How can a binder hold on to a helical surface where exposed hydrophobic side chains sit among acidic ones? Burying the first is favorable, but the second resist losing their water unless they find polar partners. The target here is a DNA-binding ferritin-like protein (Dps family) from Micromonosporaceae, and the binder is a 114-residue nanobody.

Target sequence: MGIQDIVEGKKQWRAHVARVKALPPDYQIVYKEMQKYLFKVGPIDLADGRLLPEIVDFFEEGVASGKGVLELIGKDVAAFCDDLIKDTRTYADVYQESISANPGTAEK

Starting nanobody: QVQLQESGGGLVQAGGSLRLSCAASGSDISNNVVGWYRQAPGKQREFVAISFYEALDYAGSVKGRFTISRDNAKNTVYLQMNSLEPEDTAVYYCNVKSSGQAYWGQGTQVTVSA

Predicted starting complex, target first:
């Protein structure tokens, strides 16, 4: 990791923080609770660097559609987080659990 | 960089059904917000549906009639459209969001005749 990679990483992080601060207050509160939960449960998933920005992508679409944050993700924030990380944390478990049981069922 | 290609559009009578597909290439989209948007002539592009892991969201005008789904093994997103109405006539666009950037397909025409 070179000096340019470190500088670019800090710039990307500041841009990410700015996106979060632009969210409505209810979304910001839930984002912070999700971040705390995800850090506690699985920092490996956060080391990928993609999960938190994708959560903000989803929240921004919820805002654009006029939804409150709990209307978008449900009242159980921890359950929502568990769904997010089950695919990235446990590829082997997800593969065993999902690969042949329900391919092409009516809704995924 | 992800490339998106929609298919499955066409002409259908009111009350009919269509299934749109969006094949993604260049990047795995399993962990991304994906969605469908549509644009009728003379109107702004509007939200139809999004999917993010197990979370789904729909525009009120299509809820109960349209279903977004995905097959991550095929890197493909679907929109099942049932009980189609003439007001659903539009070009439908697949969308993937990544770190605040949006990637769009070229669209597929859906025309619903009375």
């Amino acid at each position: 990791m070179g000096i340019q990679d470190i500088v670019e990483g800090k710039k990307q992080w500041r841009a990410h923080v700015a996106r979060v601060k632009a969210l409505p207050p209810d979304y910001q509160i839930v984002y912070k609770e999700m971040q705390k939960y995800l850090f506690k449960v699985g920092p490996i998933d956060l080391a990928d660097g993609r999960l938190l920005p994708e959560i903000v992508d989803f929240f921004e679409e919820g805002v654009a559609s006029g939804k409150g944050v709990l209307e978008l993700i449900g009242k159980d924030v921890a359950a929502f987080c568990d769904d997010l990380i089950k695919d990235t944390r446990t590829y082997a478990d997800v593969y065993q659990e999902s690969i042949s049981a329900n391919p092409g069922t009516a809704e995924k | 960089q992800v490339q998106l290609q929609e298919s499955g559009g066409g002409l259908v009578q009111a009350g009919g059904s269509l299934r749109l597909s969006c094949a993604a290439s260049g990047s795995d989209i399993s962990n991304n917000v994906v969605g469908w948007y549509r644009q009728a002539p003379g109107k702004q592009r509007e939200f139809v549906a999004i999917s993010f892991y197990e979370a789904l969201d729909y525009a009120g005008s299509v809820k109960g009639r349209f279903t977004i789904s995905r097959d991550n093994a095929k890197n493909t997103v679907y929109l099942q459209m049932n009980s189609l109405e003439p007001e659903d006539t539009a070009v439908y666009y697949c969308n993937v969001k990544s770190s605040g950037q949006a990637y769009w397909g070229q669209g597929t025409q859906v025309t619903v005749s009375a």

All structures are models, and each verdict rests on a predicted interface, not a measured affinity. Numbering runs sequentially along each chain, without an antibody scheme.

The site's hydrophobic patch includes target Ile55, Phe58, Leu72, Phe80 and Leu84, bordered by target Glu54, Asp57, Glu60 and Glu61. The nanobody meets it with all three binding loops (CDR1, CDR2 and CDR3) and some framework. Each variant is built on, and compared with, the best design so far. Mutations always refer to the binder.

Problem: What does Y53K+E54K do in CDR2?

Solution: It is predicted to stabilize the complex and is carried forward. Binder Lys53 keeps the tyrosine's packing on target Leu84, and adds target Leu51 and a salt bridge to target Asp45. Binder position 54 swaps a salt bridge with target Lys86 for one with target Asp87. Positive charge plausibly suits this acidic rim, though neither lysine can be credited alone.

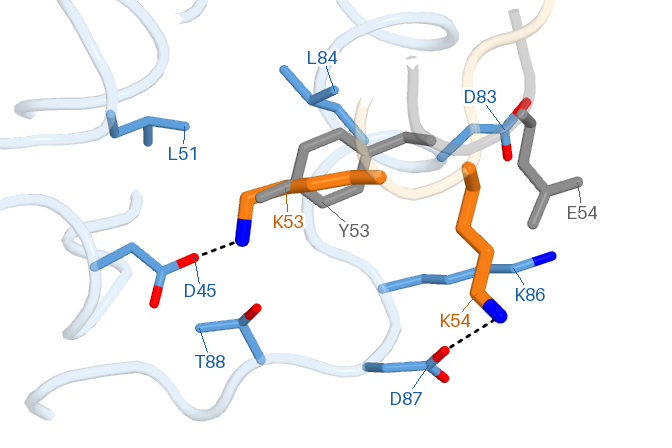
Y53K+E54K near target Asp45, Leu84 and Asp87, with old side chains gray, new ones orange and target residues blue. In every panel, a dashed line is a polar contact in that particular model; some don't hold up in repeat predictions, and the text doesn't count them.

Problem: How does A55I+D57V in CDR2, together with S99N in CDR3, fare?

Solution: The variant outperforms in silico, and all three mutations stay. Binder Ile55 puts a larger side chain against target Phe58 and Phe80. Binder Val57 gives up a salt bridge to target Lys67 but adds packing on target Phe58, while binder Asn99 gains a hydrogen bond to target Arg19. Binder Lys53 switches its salt bridge to target Glu54. Better coverage of the hydrophobic patch may explain the gain.

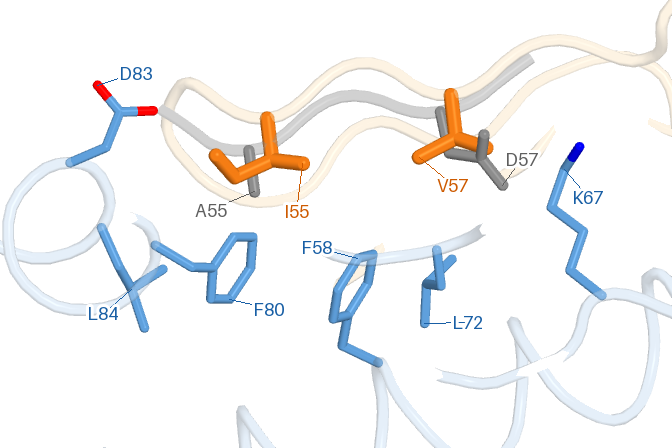
A55I+D57V beside target Phe58, Lys67, Leu72 and Phe80.

Problem: What follows from S98D+N99S in CDR3?

Solution: Predicted stability is about the same, so the variant is not adopted. Binder position 98 only grazes target Asp57 either way. Binder Ser99 loses the hydrogen bond to target Arg19 but keeps the backbone bond to target Asp57, suggesting that the asparagine side chain is dispensable.

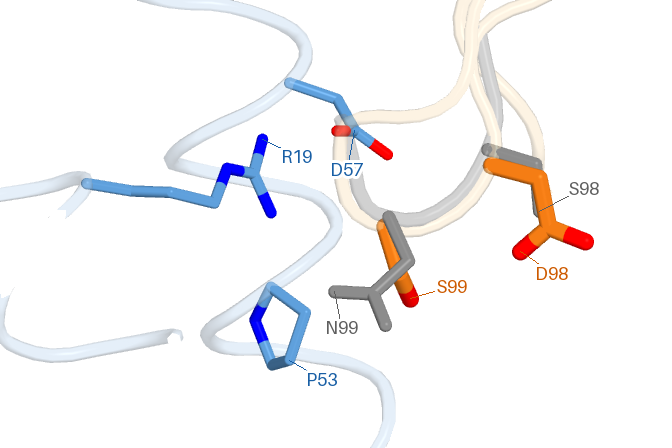
S98D+N99S near target Arg19 and Asp57.

Problem: Does K53S+Y58L, in the CDR2 region, help or hurt?

Solution: It underperforms in silico. Serine at binder position 53 is short and neutral, losing the salt bridge to target Glu54 and most contact with target Leu84. Binder position 58 remains marginal beside target Lys67, so the lost lysine is the likelier cause.

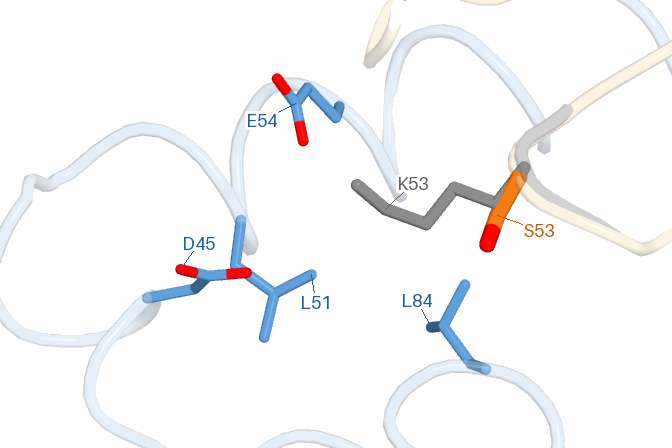
K53S near target Glu54 and Leu84.

Problem: What happens with N31Y+F52R+V57D, spanning CDR1 and CDR2?

Solution: This is predicted to destabilize the complex severely, and no reliable binding mode emerges. Binder Asn31 was peripheral, but binder Phe52 lay against target Glu54, Ile55, Phe58 and Leu84, and binder Val57 against target Phe58, Lys67 and Leu72. Placing two charges on this largely hydrophobic surface is probably costly.

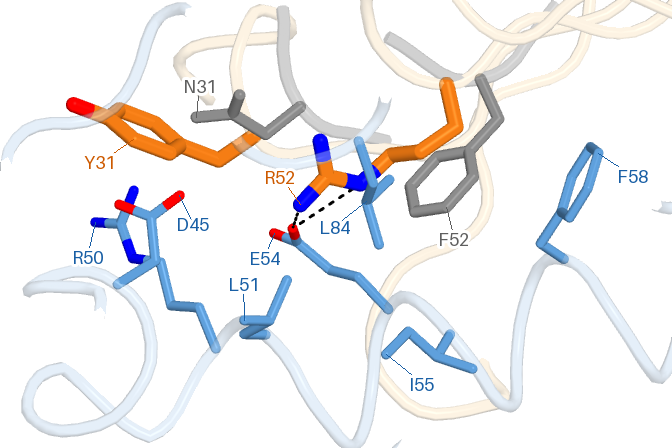
N31Y+F52R near target Glu54, Ile55, Phe58 and Leu84.

Problem: How does I55L in CDR2 perform alongside S98R in CDR3?

Solution: The pair is predicted to destabilize the complex. Binder Leu55 still touches target Phe80 but no longer target Phe58, and binder Arg98 makes no salt bridge with nearby target Asp57. Leucine branches farther from the backbone than isoleucine and may fit less well, although the arginine could contribute.

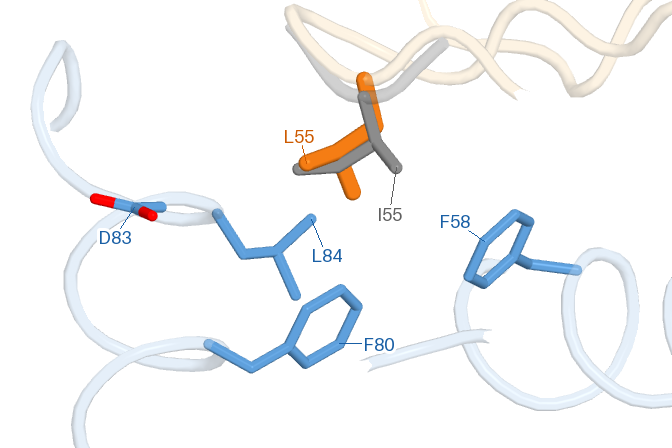
I55L beside target Phe58 and Phe80.

Problem: What is the effect of I55P+V57D+N99S, across CDR2 and CDR3?

Solution: In silico, it underperforms. Binder Pro55 makes no lasting contact, and binder Asp57 regains the salt bridge to target Lys67 at the expense of hydrophobic packing. Binder Phe52 also loses target Phe58. Since N99S was tolerated earlier, the thinner CDR2 packing probably matters more.

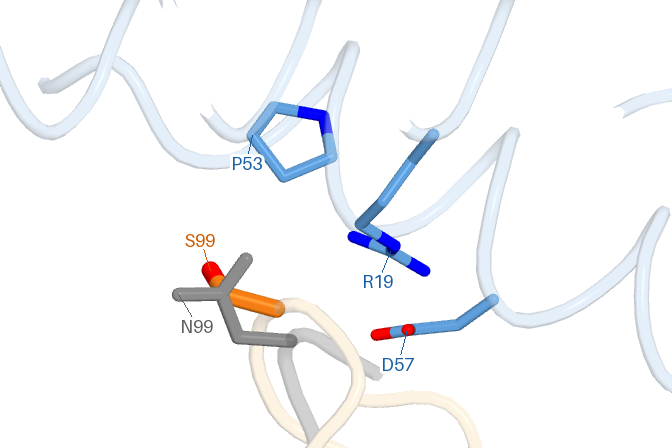
N99S near target Arg19 and Asp57.

Problem: What comes of V33I in CDR1 plus S98Y in CDR3?

Solution: The variant underperforms in silico by a wide margin. Binder Ile33 retains valine's contacts with target Asp57 and Phe58 but loses target Glu61, while binder Tyr98 hardly reaches the target. The extra methyl group at 33 may crowd a snug spot, but the contacts do not explain so large a drop.

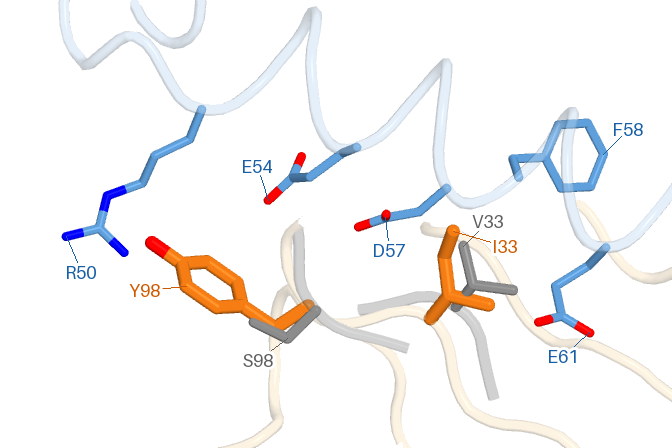
V33I+S98Y near target Asp57, Phe58 and Glu61.

Problem: How does the complex respond to V33S+F52R, in CDR1 and CDR2?

Solution: The mutations are predicted to destabilize it greatly, leaving the nanobody without a dependable placement. Binder Val33 and Phe52 both rested on target Phe58. A small polar serine and a charged arginine are presumably poor replacements against that ring.

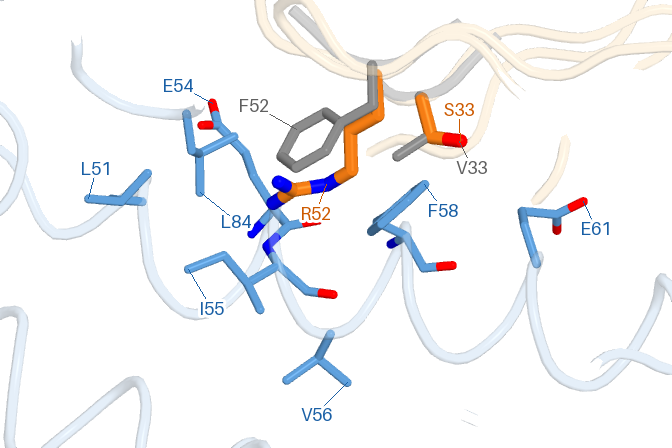
V33S+F52R overlaid on the earlier design's pose, near target Ile55, Phe58 and Leu84.

Problem: What about F52M+V57G in CDR2 with G100H in CDR3?

Solution: This variant also underperforms badly in silico, with no trustworthy pose. At binder position 52, methionine is hydrophobic but lacks the flat ring. Glycine at 57 removes the side chain that met target Leu72, and histidine at 100 adds bulk where the backbone bonded to target Asp57. Any of these could be responsible.

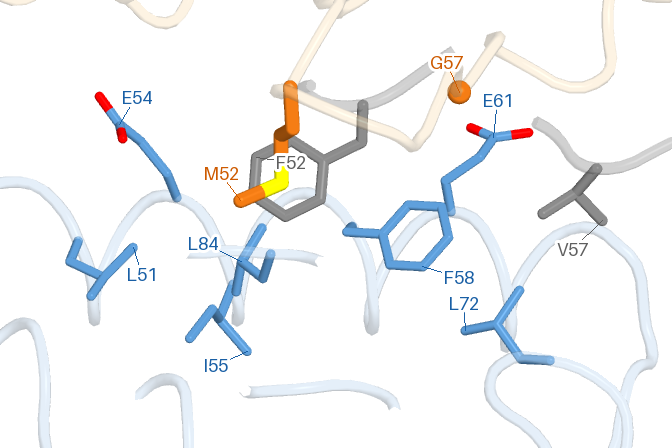
F52M+V57G near target Ile55, Phe58, Leu72 and Leu84.

Problem: What does I50M in CDR2 do when joined by K97R in CDR3?

Solution: Together they are predicted to stabilize the complex, giving a new best design so far. Binder Met50 keeps isoleucine's contacts with target Phe58 and Glu61 and extends to target Leu72. Binder Arg97 preserves lysine's salt bridges to target Glu60 and Glu61, and binder Asn95 gains a hydrogen bond to the latter. Methionine's reach and arginine's broad charged head may both help, even though binder Ile55 and Val57 lose contact with target Phe58.

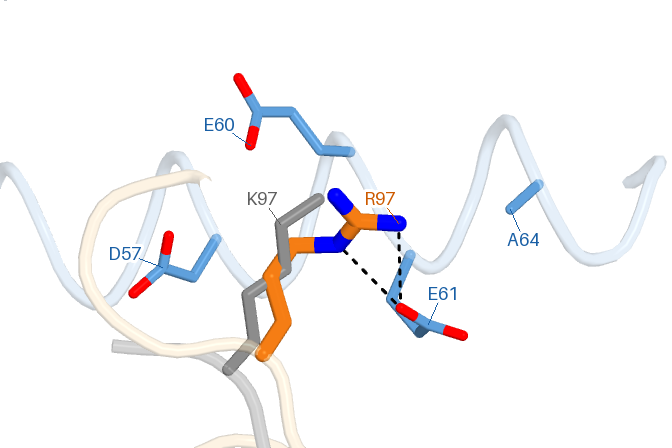
K97R beside target Asp57, Glu60 and Glu61.

Problem: How does N31L in CDR1 fare with N99S in CDR3?

Solution: The variant performs about equally in silico and is set aside. Binder Leu31 has no consistent contact, where asparagine only brushed target Glu54. Binder Ser99 again drops the bond to target Arg19, while binder Asn32 gains hydrogen bonds to target Glu54 and Asp57, perhaps compensating.

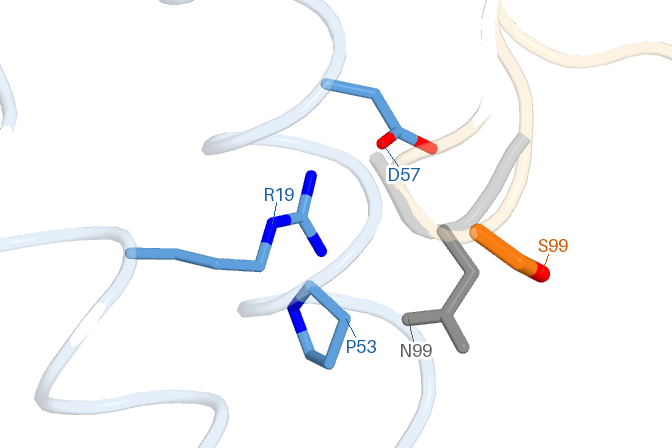
N99S beside target Arg19, Pro53 and Asp57.

Problem: What results from V33S+M50I+F52R, in CDR1 and CDR2?

Solution: A large destabilization of the complex is predicted, and no convincing pose is found. All three original side chains touched target Phe58. Isoleucine at binder position 50 was compatible with earlier poses, so suspicion falls on V33S+F52R, which had the same effect without it.

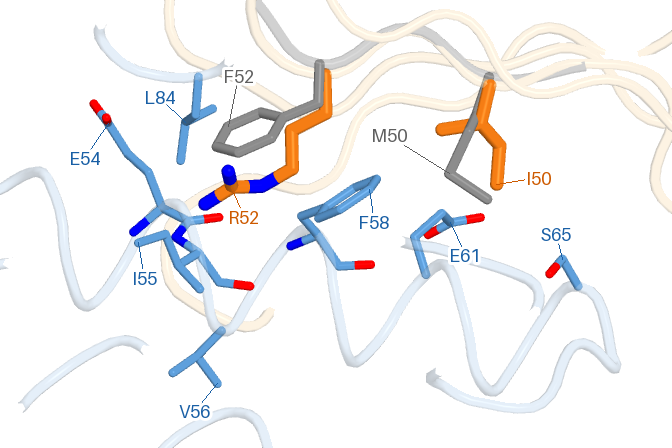
V33S+M50I+F52R is represented by M50I+F52R, overlaid on the earlier design's pose near target Ile55, Phe58 and Glu61.

Problem: Where does I55L+S98Y+G100W, in CDR2 and CDR3, leave the design?

Solution: It underperforms in silico. Binder Leu55 touches target Phe80 just as isoleucine does, and binder Tyr98 finds no stable partner. Binder Trp100 packs against target Ala15 and Arg19, but the backbone bonds from binder positions 99 and 100 to target Asp57 disappear, as does the bond to target Arg19. The bulky ring may displace the loop.

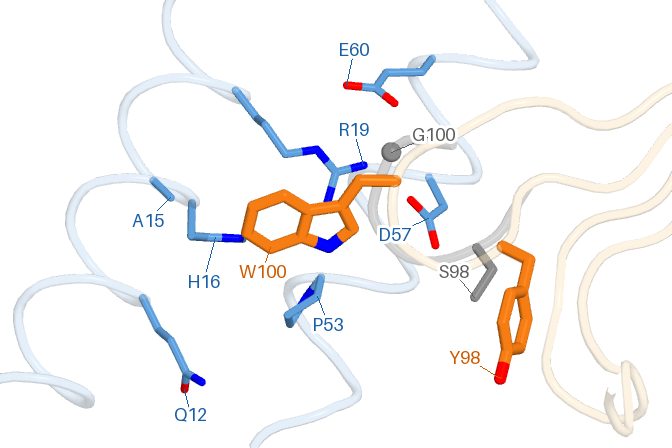
S98Y+G100W near target Ala15, Arg19 and Asp57.

Problem: What does R97Y+S98H change in CDR3?

Solution: Predicted stability is essentially unchanged, and the best design so far stands. Binder Tyr97 gives up the salt bridges, yet lies along target Asp57, Glu60 and Glu61 and hydrogen-bonds to target Glu60. Binder His98 stays peripheral. A long polar side chain can apparently substitute for the charge at 97.

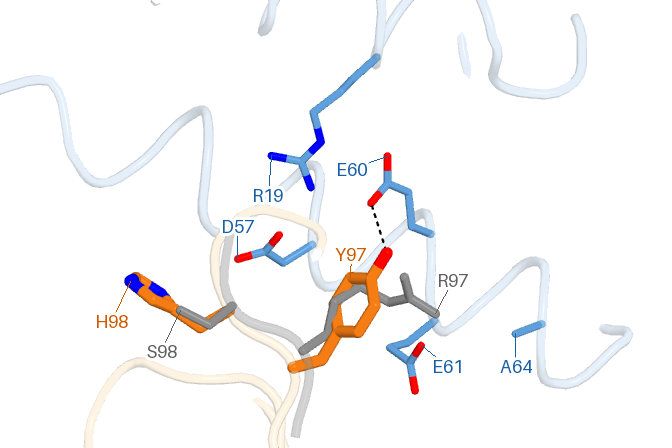
R97Y+S98H beside target Asp57, Glu60 and Glu61.

Problem: How does K53F+V57D in CDR2 compare?

Solution: It is predicted to destabilize the complex. Binder Phe53 keeps the packing on target Leu84 but cannot form a salt bridge with target Glu54. Binder Asp57 pairs with target Lys67 but leaves target Leu72. The new ion pair seems not to repay those losses.

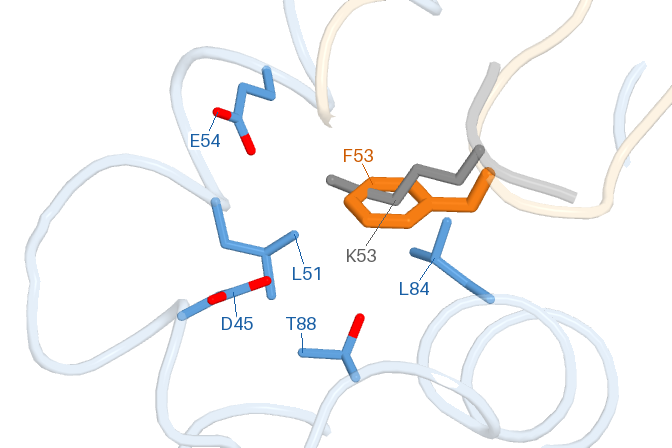
K53F near target Glu54 and Leu84.

Problem: What is the outcome of F52T+K54V in CDR2?

Solution: The variant underperforms sharply in silico and cannot be placed with confidence. Threonine at binder position 52 is probably too small to span target Ile55, Phe58 and Leu84, and valine at 54 cannot pair with target Asp87. Their separate costs are unknown.

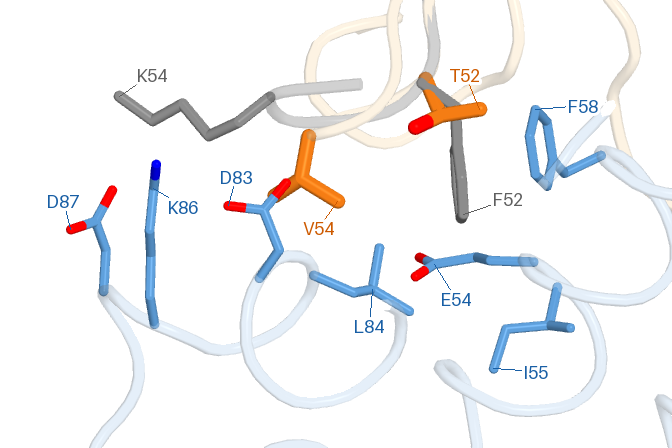
F52T+K54V overlaid on the earlier design's pose, near target Phe58, Leu84 and Asp87.

Problem: What does R97V+G100R do in CDR3?

Solution: It is predicted to destabilize the complex strongly. Binder Val97 touches target Asp57 and Glu61 but, unlike tyrosine, offers no hydrogen bond in place of the salt bridges. Binder Arg100 loses the backbone bond to target Asp57 and brings its charge close to target Arg19. Unpaired acids and like-charge repulsion probably both contribute.

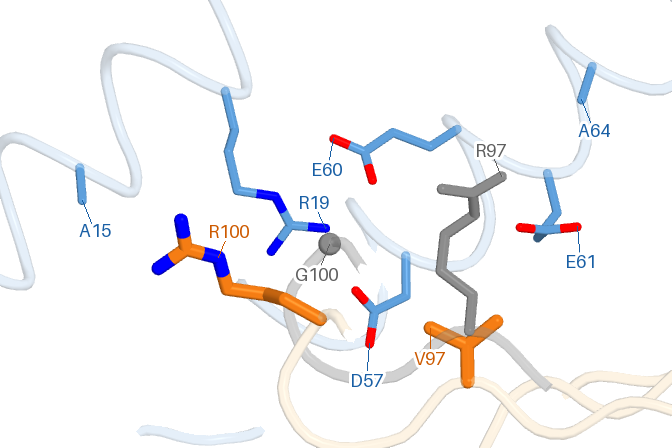
R97V+G100R near target Arg19, Asp57, Glu60 and Glu61.

The best design overall carries I50M+Y53K+E54K+A55I+D57V+K97R+S99N. It far outperforms the starting nanobody in silico, and its interface is predicted with confidence.

Final nanobody: QVQLQESGGGLVQAGGSLRLSCAASGSDISNNVVGWYRQAPGKQREFVAMSFKKILVYAGSVKGRFTISRDNAKNTVYLQMNSLEPEDTAVYYCNVRSNGQAYWGQGTQVTVSA

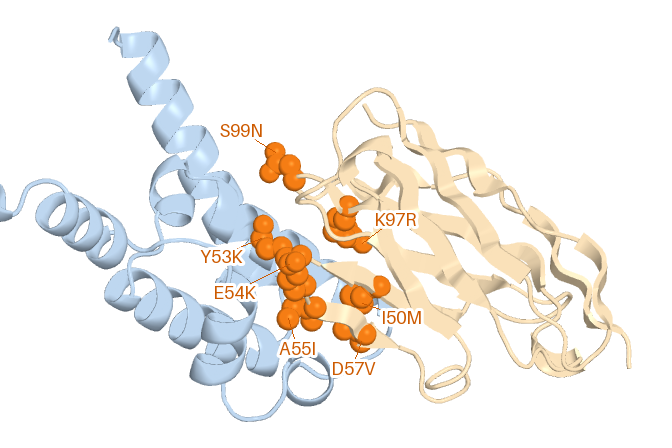
The final complex, with the target pale blue, the binder pale orange and side chains that differ from the start as orange spheres.

The predictions favor a hydrophobic center on the binder: Val33, Met50 and Phe52 around target Phe58, with Ile55 on target Phe80 and Val57 on target Leu72. Every variant that replaces Phe52 loses a reliable pose, although each also carries other mutations.

Around this center, they favor partners for the target's acids. Binder Lys53 and Lys54 meet target Glu54 and Asp87, and binder position 97 takes a long side chain able to bond with target Glu60, such as arginine or tyrosine. Binder Tyr37 and Asn95 hydrogen-bond to target Glu61, while Gly100 lets the CDR3 backbone bond to target Asp57. Side chains at binder positions 31, 98 and 99 appear less important.

Because the mutations come in combinations, the cautions are inferences too. The predictions argue against changing binder Val33 or Phe52, removing the charge at 53, putting leucine or proline at 55, restoring aspartate at 57, or adding bulk or positive charge at 100, next to target Arg19.